The surface of this mRNA-degrading endonuclease poses a mixed chemical problem. Acidic side chains near its N-terminus and along a strand lie among hydrophobic ones, so a binder has to satisfy charges and cover nonpolar patches within one footprint. The binder here is an antibody Fv. All structures and changes in binding come from computation, with nothing measured at the bench.

Target: MTECPDRGDLITCYFGDTSGHEQSGYRRALVLSPIVINYPSHLAIVCPTTNQKRGYPFEVDIPEGLKVTGVILVNQLRTVDWSSRNVEIIDHLPKYELSKVQSLIAKLIF

Starting Fv: VH: EVQLQQSGAELVRPGASVKLSCTASGFIFTEYYMHWVKQRPEQGLEWIGRIMSYGGRIRYAPKFQDKATITADTSSNTAYLQLSSLTSEDTAVYYCTRNLDRRRATFAYWGQGTTLTVSS VL: DIQMTQTTSSLSASLGDRVTISCRASQDIKKFVNWYQQKPDGTVKLLIYYASKLFSGVPSRFSGSGSGTDYSLTISNLEQEDIATYFCQQDDTLPLTFGGGTKVEIK

Here is the predicted structure of the unmutated complex.
Amino acid sequence: MTECPDRGDLITCYFGDTSGHEQSGYRRALVLSPIVINYPSHLAIVCPTTNQKRGYPFEVDIPEGLKVTGVILVNQLRTVDWSSRNVEIIDHLPKYELSKVQSLIAKLIF
Amino acid sequence: EVQLQQSGAELVRPGASVKLSCTASGFIFTEYYMHWVKQRPEQGLEWIGRIMSYGGRIRYAPKFQDKATITADTSSNTAYLQLSSLTSEDTAVYYCTRNLDRRRATFAYWGQGTTLTVSS
Amino acid sequence: DIQMTQTTSSLSASLGDRVTISCRASQDIKKFVNWYQQKPDGTVKLLIYYASKLFSGVPSRFSGSGSGTDYSLTISNLEQEDIATYFCQQDDTLPLTFGGGTKVEIK
């Protein structure tokens, strides 16, 4: 059963059609885009996570006590079709860490 | 002051349907999962499912998928549990609960429970 | 489905006693366990979440511990108001599941 993801959700999602330096396969990810955009479009903007911390400035630590561990890879944001990729919502990122991710995205884009 | 107020006791016949309600206050209804839990004395507590009122965010435990329908009305901050094709196995107390936050199924707030009796 | 087992269905203790209630999961649940108190009138309250974190407003005589498959709830100084049934619940994996409960009585 697939639920529409919302900003701040931590999900599992399939990334099987990647290339280059992007992560592939079933991954955990942070949802960036709000549900009011995601629901009608069937799309969501996400950042994958990894347990392999490398200390890069575009890594945001995931706090203890969540079902997702490691870091958020802010420089690997992408758009996914949440309705076709077997999305499961498994946790939610606190506002503080979400704000850090949003600030880093702003530096990447603007 | 989070409050969950459930509808009153129900006495129904086998084969009928019933719709139980849970009216919420003290929080932003659309930001939390509302859960339903069944309690029978010898069977303990069983999670039925959950809903977040926007975006089709509904999940059921497999054993309740053909028995229960969970809905919500954001205009009245009310979650509903509909049970169909009632049998004596549906006689129980039903609780609505709200999670601690959106991240986890930690049932921080509970309604008072609704007793459903299915008798032939 | 993850089975949660509370092997002790009831226990009797004296006021002031230290009471420990055990809960075992059928697989590792990574501390994603919560503890609830149900009073005789049916009122249910959250006590402990994430194995050991005390919920707001819960008396400090309640504590939780454990890891992996084995978890416990401890009442360090049993009071009259602690007469209740205590349930563990895992939130690691859907469907969410509860232990069978442990009823605590004052003798």

Numbering runs sequentially along each chain. Antibody residues are labelled heavy or light, and unlabelled residues are the target's. Each trial is compared with the parent sequence, the best design up to that point.

## Trial 1: light 32 and 92

Light Phe32Val/Asp92Lys is predicted to bind far more weakly. In the parent, light Phe32 of CDR-L1 rests against Leu66 and Lys67, while light Asp92 of CDR-L3 grazes Lys67. The variant cannot be placed reliably. Valine may be too short to cover this loop, and the new lysine may repel Lys67.

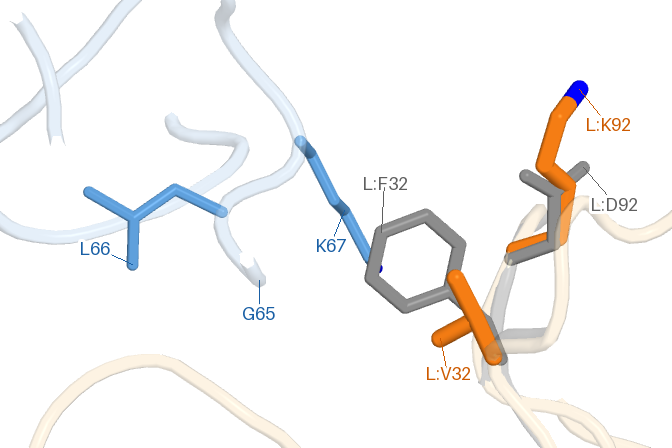
Light Phe32Val/Asp92Lys overlaid on the parent pose near Gly65, Leu66 and Lys67, with old side chains gray, new ones orange and target residues blue. In every panel, a dashed line is a polar contact in that particular model; the description keeps to bonds found in a majority of the models.

## Trial 2: heavy 54 and 104

With heavy Tyr54Thr/Arg104Ser, predicted binding is essentially unchanged, and the parent stays. Heavy Tyr54 of CDR-H2 lies on the helical Ile35 and Val36, whereas threonine only brushes Ile35. In CDR-H3, serine loses heavy Arg104's faint contact with Gly65 and Asp91, and heavy Arg103 leaves Asp91. These contacts seem dispensable here.

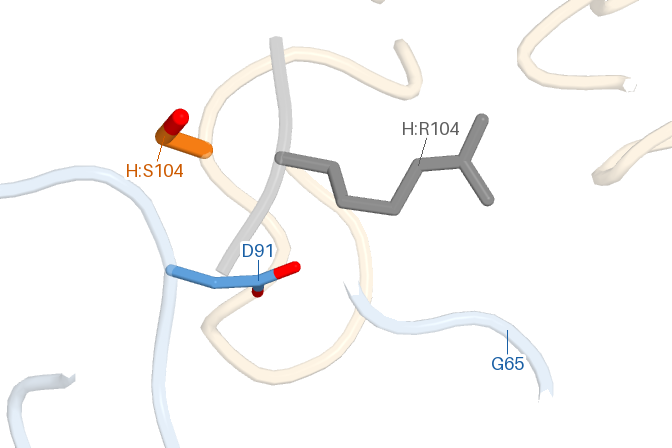
Heavy Arg104Ser beside Gly65 and Asp91.

## Trial 3: heavy 33 and light 32

Heavy Tyr33Leu with light Phe32Lys ranks far worse, and no dependable pose emerges. Leucine cannot make the hydrogen bond from heavy Tyr33 of CDR-H1 to Glu3. Lysine puts a positive charge where the light Phe32 ring meets Leu66 and Lys67. Either could be responsible, though both large losses so far remove that ring.

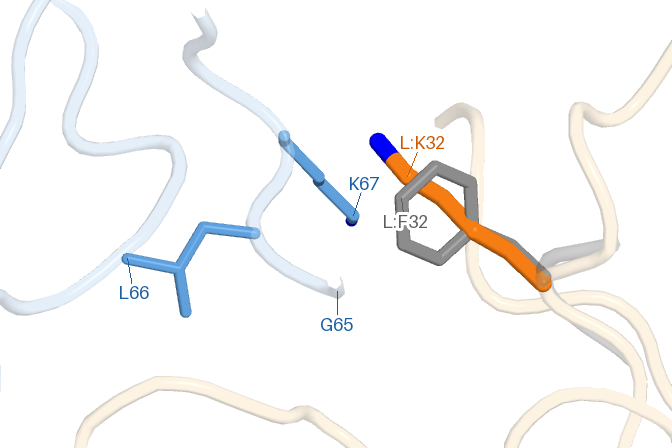
Light Phe32Lys overlaid on the parent pose near Gly65, Leu66 and Lys67.

## Trial 4: heavy 55 and light 91

Heavy Gly55Phe with light Asp91Gln sharply reduces predicted binding and leaves the pose uncertain. Heavy Gly55 just reaches Cys4, Ile35 and Tyr39, where a phenyl ring may find no room. Light Asp91 bonds to Lys67 through its backbone, which glutamine could also do, so crowding seems the likelier cause.

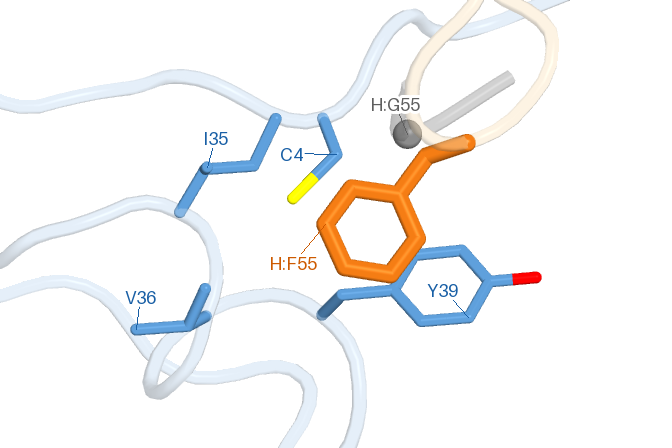
Heavy Gly55Phe beside Cys4, Ile35, Val36 and Tyr39.

## Trial 5: heavy 33 and 58

Heavy Tyr33Met/Ile58Tyr ranks level with the parent and is not kept. Methionine trades the hydrogen bond to Glu3 for nonpolar contact with Ile89. Heavy 58 stays peripheral, skimming Met1 instead of Glu3, and heavy Arg57 loses its salt bridge to Asp9. The tyrosine hydroxyl at heavy 33 appears replaceable.

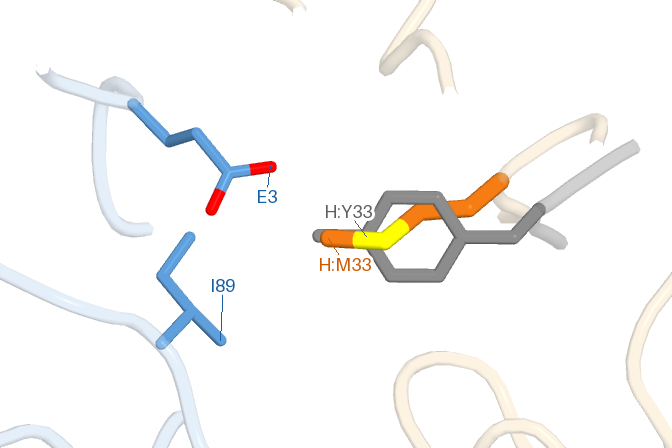
Heavy Tyr33Met beside Glu3 and Ile89.

## Trial 6: heavy 102 and light 91

Heavy Arg102Ile with light Asp91Gly is predicted to bind more weakly, with no well-defined pose. Heavy Arg102 of CDR-H3 pairs with Asp6 and leans on His92, and isoleucine has neither its charge nor its reach. Glycine may also loosen the light-chain backbone that bonds to Lys67.

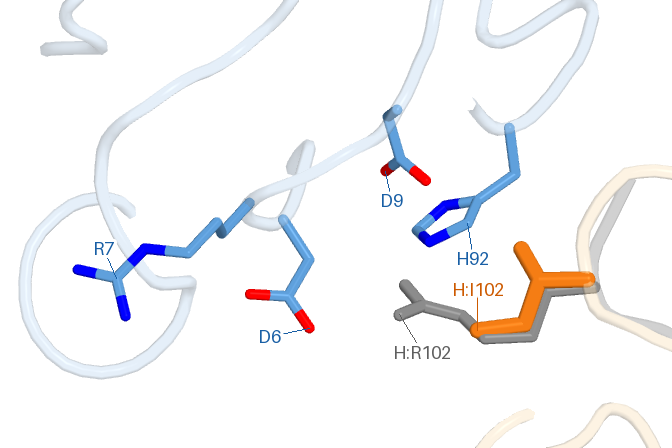
Heavy Arg102Ile beside Asp6, Arg7, Asp9 and His92.

## Trial 7: heavy 59 and 102

Heavy Arg59Val/Arg102Asn ranks far below the parent. Heavy Arg59 of CDR-H2 lies against Met1, and heavy Arg102 spans Asp6 and His92. With both shortened and neutralized, the Fv has no convincing placement. Losing reach and positive charge beside the acidic N-terminal segment is a plausible reason.

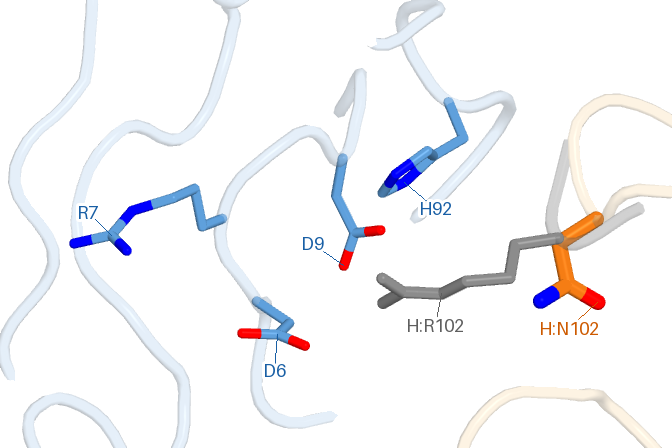
Heavy Arg102Asn overlaid on the parent pose near Asp6, Arg7, Asp9 and His92.

## Trial 8: heavy 54 and light 50

For heavy Tyr54Trp with light Tyr50Ser, predicted binding is reduced and the pose is unresolved. Tryptophan may be too bulky for the tyrosine's place on Ile35 and Val36. Serine removes the CDR-L2 ring that covers Gly65, where the lack of a side chain lets an aromatic approach the backbone. The two effects cannot be separated.

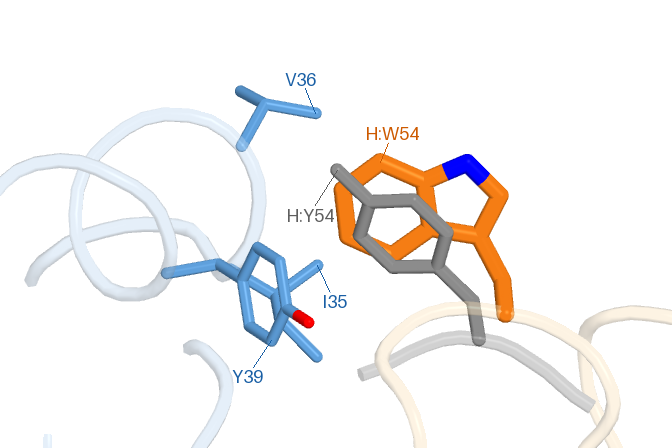
Heavy Tyr54Trp beside Ile35, Val36 and Tyr39.

## Trial 9: heavy 58 and light 92

Heavy Ile58Val with light Asp92Tyr makes no real difference to predicted binding, so the parent remains. Light Tyr92 turns a glancing contact with Lys67 into a backbone hydrogen bond. Heavy Val58 drifts out of contact, and heavy Arg57 again loses Asp9. Light 92 apparently need not be acidic.

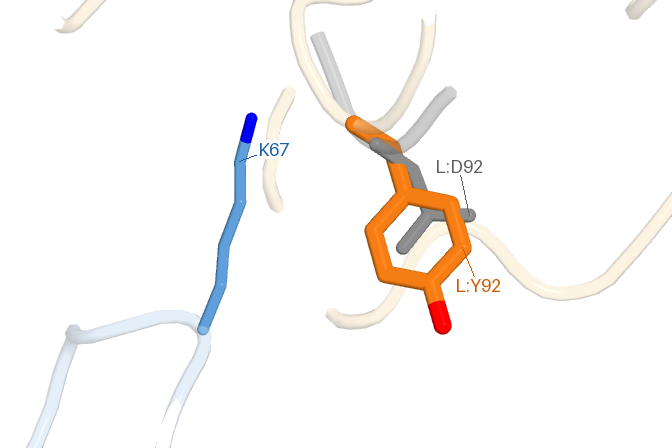
Light Asp92Tyr beside Lys67.

## Trial 10: heavy 102 and light 91

Heavy Arg102Trp with light Asp91Tyr ranks about the same and is set aside. Tryptophan gives up the Asp6 salt bridge but spreads over His92, Lys95 and Leu98, and light Tyr91 keeps the backbone bond to Lys67. Heavy Arg103 moves from Asp91 to Asp6 and the Arg7 backbone, while heavy Arg59 leaves Met1. A broad ring may compensate at heavy 102 in a way isoleucine and asparagine cannot.

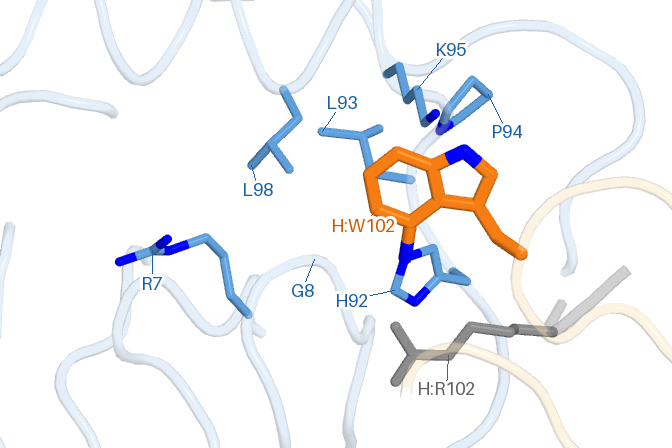
Heavy Arg102Trp beside Arg7, His92, Lys95 and Leu98.

## Trial 11: heavy 33 and 58

Heavy Tyr33Phe/Ile58Pro is predicted to bind more tightly and becomes the parent sequence. Phenylalanine drops the hydrogen bond to Glu3 and packs against both Glu3 and Ile89, while proline only skims Met1. Heavy Arg50, already paired with Glu3, gains a hydrogen bond to the Ile89 backbone. Heavy Tyr54 extends to Tyr39, and heavy Arg57 loses Asp9 but reaches Trp82. The nonpolar ring may seat better, and proline may stiffen CDR-H2, but neither is tested alone.

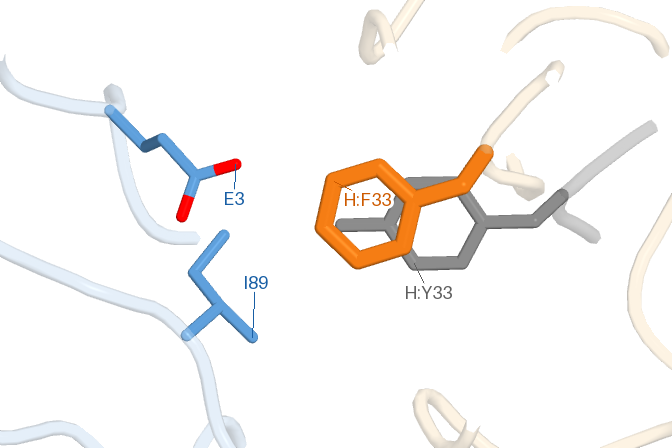
Heavy Tyr33Phe beside Glu3 and Ile89.

## Trial 12: heavy 59 and light 92

Heavy Arg59Leu with light Asp92Arg is expected to bind much more weakly and yields no trustworthy pose. In the new parent, heavy Arg59 forms salt bridges with Glu3 and Glu88 and hydrogen bonds to the Met1 and Val87 backbones. A leucine side chain can do none of this. Light 92, whose backbone now bonds to Lys67, also becomes positive beside that lysine.

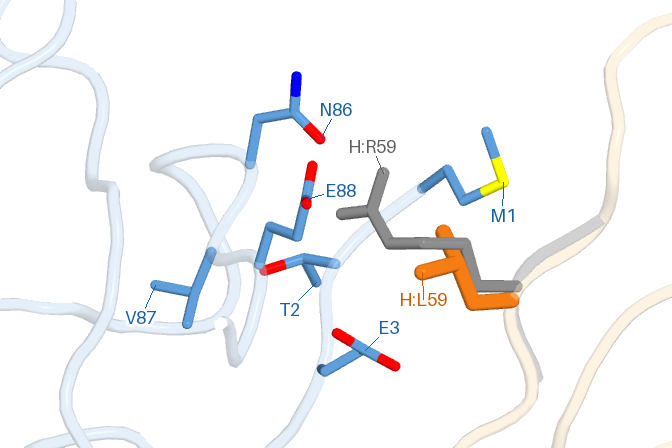
Heavy Arg59Leu overlaid on the parent pose near Met1, Glu3, Val87 and Glu88.

## Trial 13: heavy 33 and 58

Heavy Phe33Tyr/Pro58Leu ranks far worse. The restored hydroxyl bonds to Glu3, but the ring leaves Ile89, heavy Leu58 makes no lasting contact, and the pose shifts. Heavy Arg50 loses the Ile89 backbone, heavy Tyr54 loses Val36, and heavy Arg57 moves from Trp82 to Glu3. This supports the phenylalanine and proline as a pair without dividing the credit.

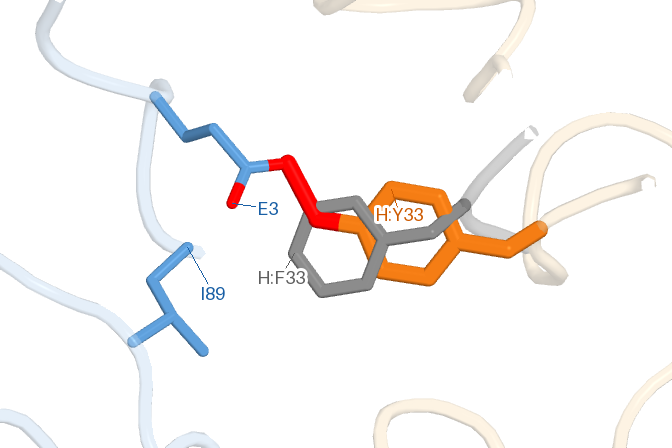
Heavy Phe33Tyr beside Glu3 and Ile89.

## Trial 14: heavy 50 and 58

Predicted binding falls steeply with heavy Arg50Asn/Pro58Arg, and no pose is convincing. Heavy Arg50 links the Glu3 carboxylate to the Ile89 backbone, a span that the short, neutral asparagine is unlikely to cover. Heavy Pro58 hardly meets the target, but replacing it could alter the loop's shape.

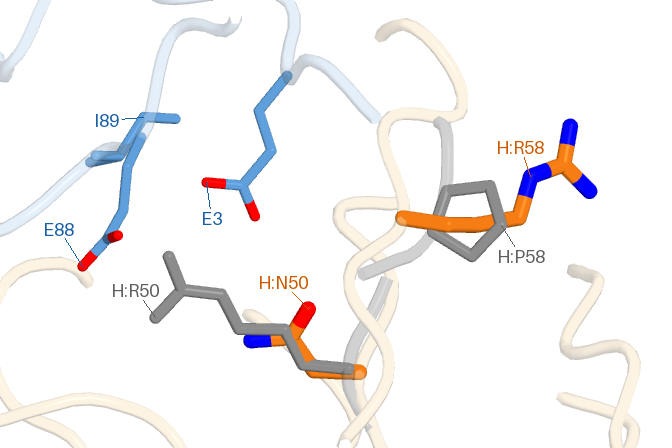
Heavy Arg50Asn/Pro58Arg overlaid on the parent pose near Glu3, Glu88 and Ile89.

## Trial 15: heavy 28 and 104

Heavy Ile28Thr/Arg104Pro improves predicted binding and is carried forward. Heavy 28 has no stable contact before or after. Heavy Arg104 in the parent pairs with Asp91, lies against Lys67 and bonds to the Gly65 backbone, whereas proline simply sits on Ile90 and Asp91. Heavy Arg102 gains a hydrogen bond to His92, while heavy Arg103 loses Asp9, Ile89 and Asp91. The contacts alone do not explain the gain. Proline may preorganize CDR-H3, though the threonine could contribute.

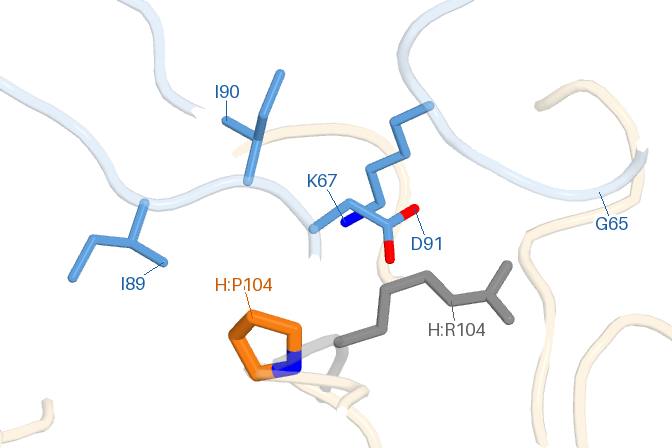
Heavy Arg104Pro beside Gly65, Lys67, Ile90 and Asp91.

## What the predictions favor

The best design carries heavy Ile28Thr/Tyr33Phe/Ile58Pro/Arg104Pro. It ranks far better than the start, and its modelled interface is moderately confident.

Final Fv: VH: EVQLQQSGAELVRPGASVKLSCTASGFTFTEYFMHWVKQRPEQGLEWIGRIMSYGGRPRYAPKFQDKATITADTSSNTAYLQLSSLTSEDTAVYYCTRNLDRRPATFAYWGQGTTLTVSS VL: DIQMTQTTSSLSASLGDRVTISCRASQDIKKFVNWYQQKPDGTVKLLIYYASKLFSGVPSRFSGSGSGTDYSLTISNLEQEDIATYFCQQDDTLPLTFGGGTKVEIK

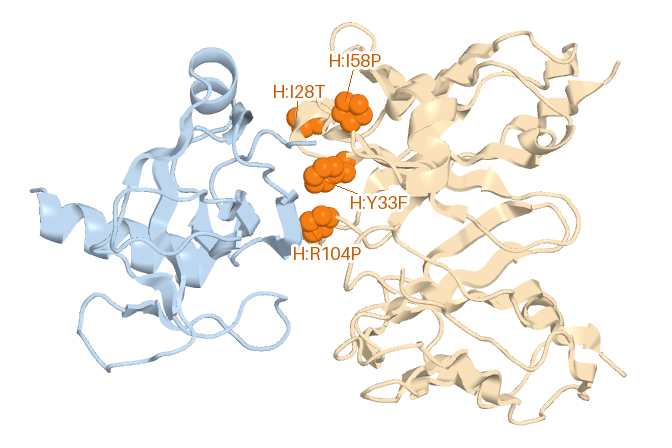
The final complex, with the target pale blue, the binder pale orange and the substituted side chains as orange spheres.

Because substitutions come in pairs, single-position preferences remain inferences. The predictions favor arginines at heavy 50 and 59, long enough to hold Glu3 while bonding to target backbone. Between them, phenylalanine at heavy 33 on Ile89 and proline at heavy 58 work best together. Proline at heavy 104 suits Ile90 and Asp91, and heavy 102 seems to need a large side chain against His92. Aromatics at light 32 and 50 cover the Gly65 to Lys67 loop, while light 91 contributes through its backbone and accepts tyrosine.

The changes to avoid are shortening the arginines at heavy 50 and 59, removing the light-chain rings, adding bulk at heavy 54 or 55, and placing positive charge at light 32 or 92 beside Lys67. Not every salt bridge needs preserving, since both predicted improvements give some up.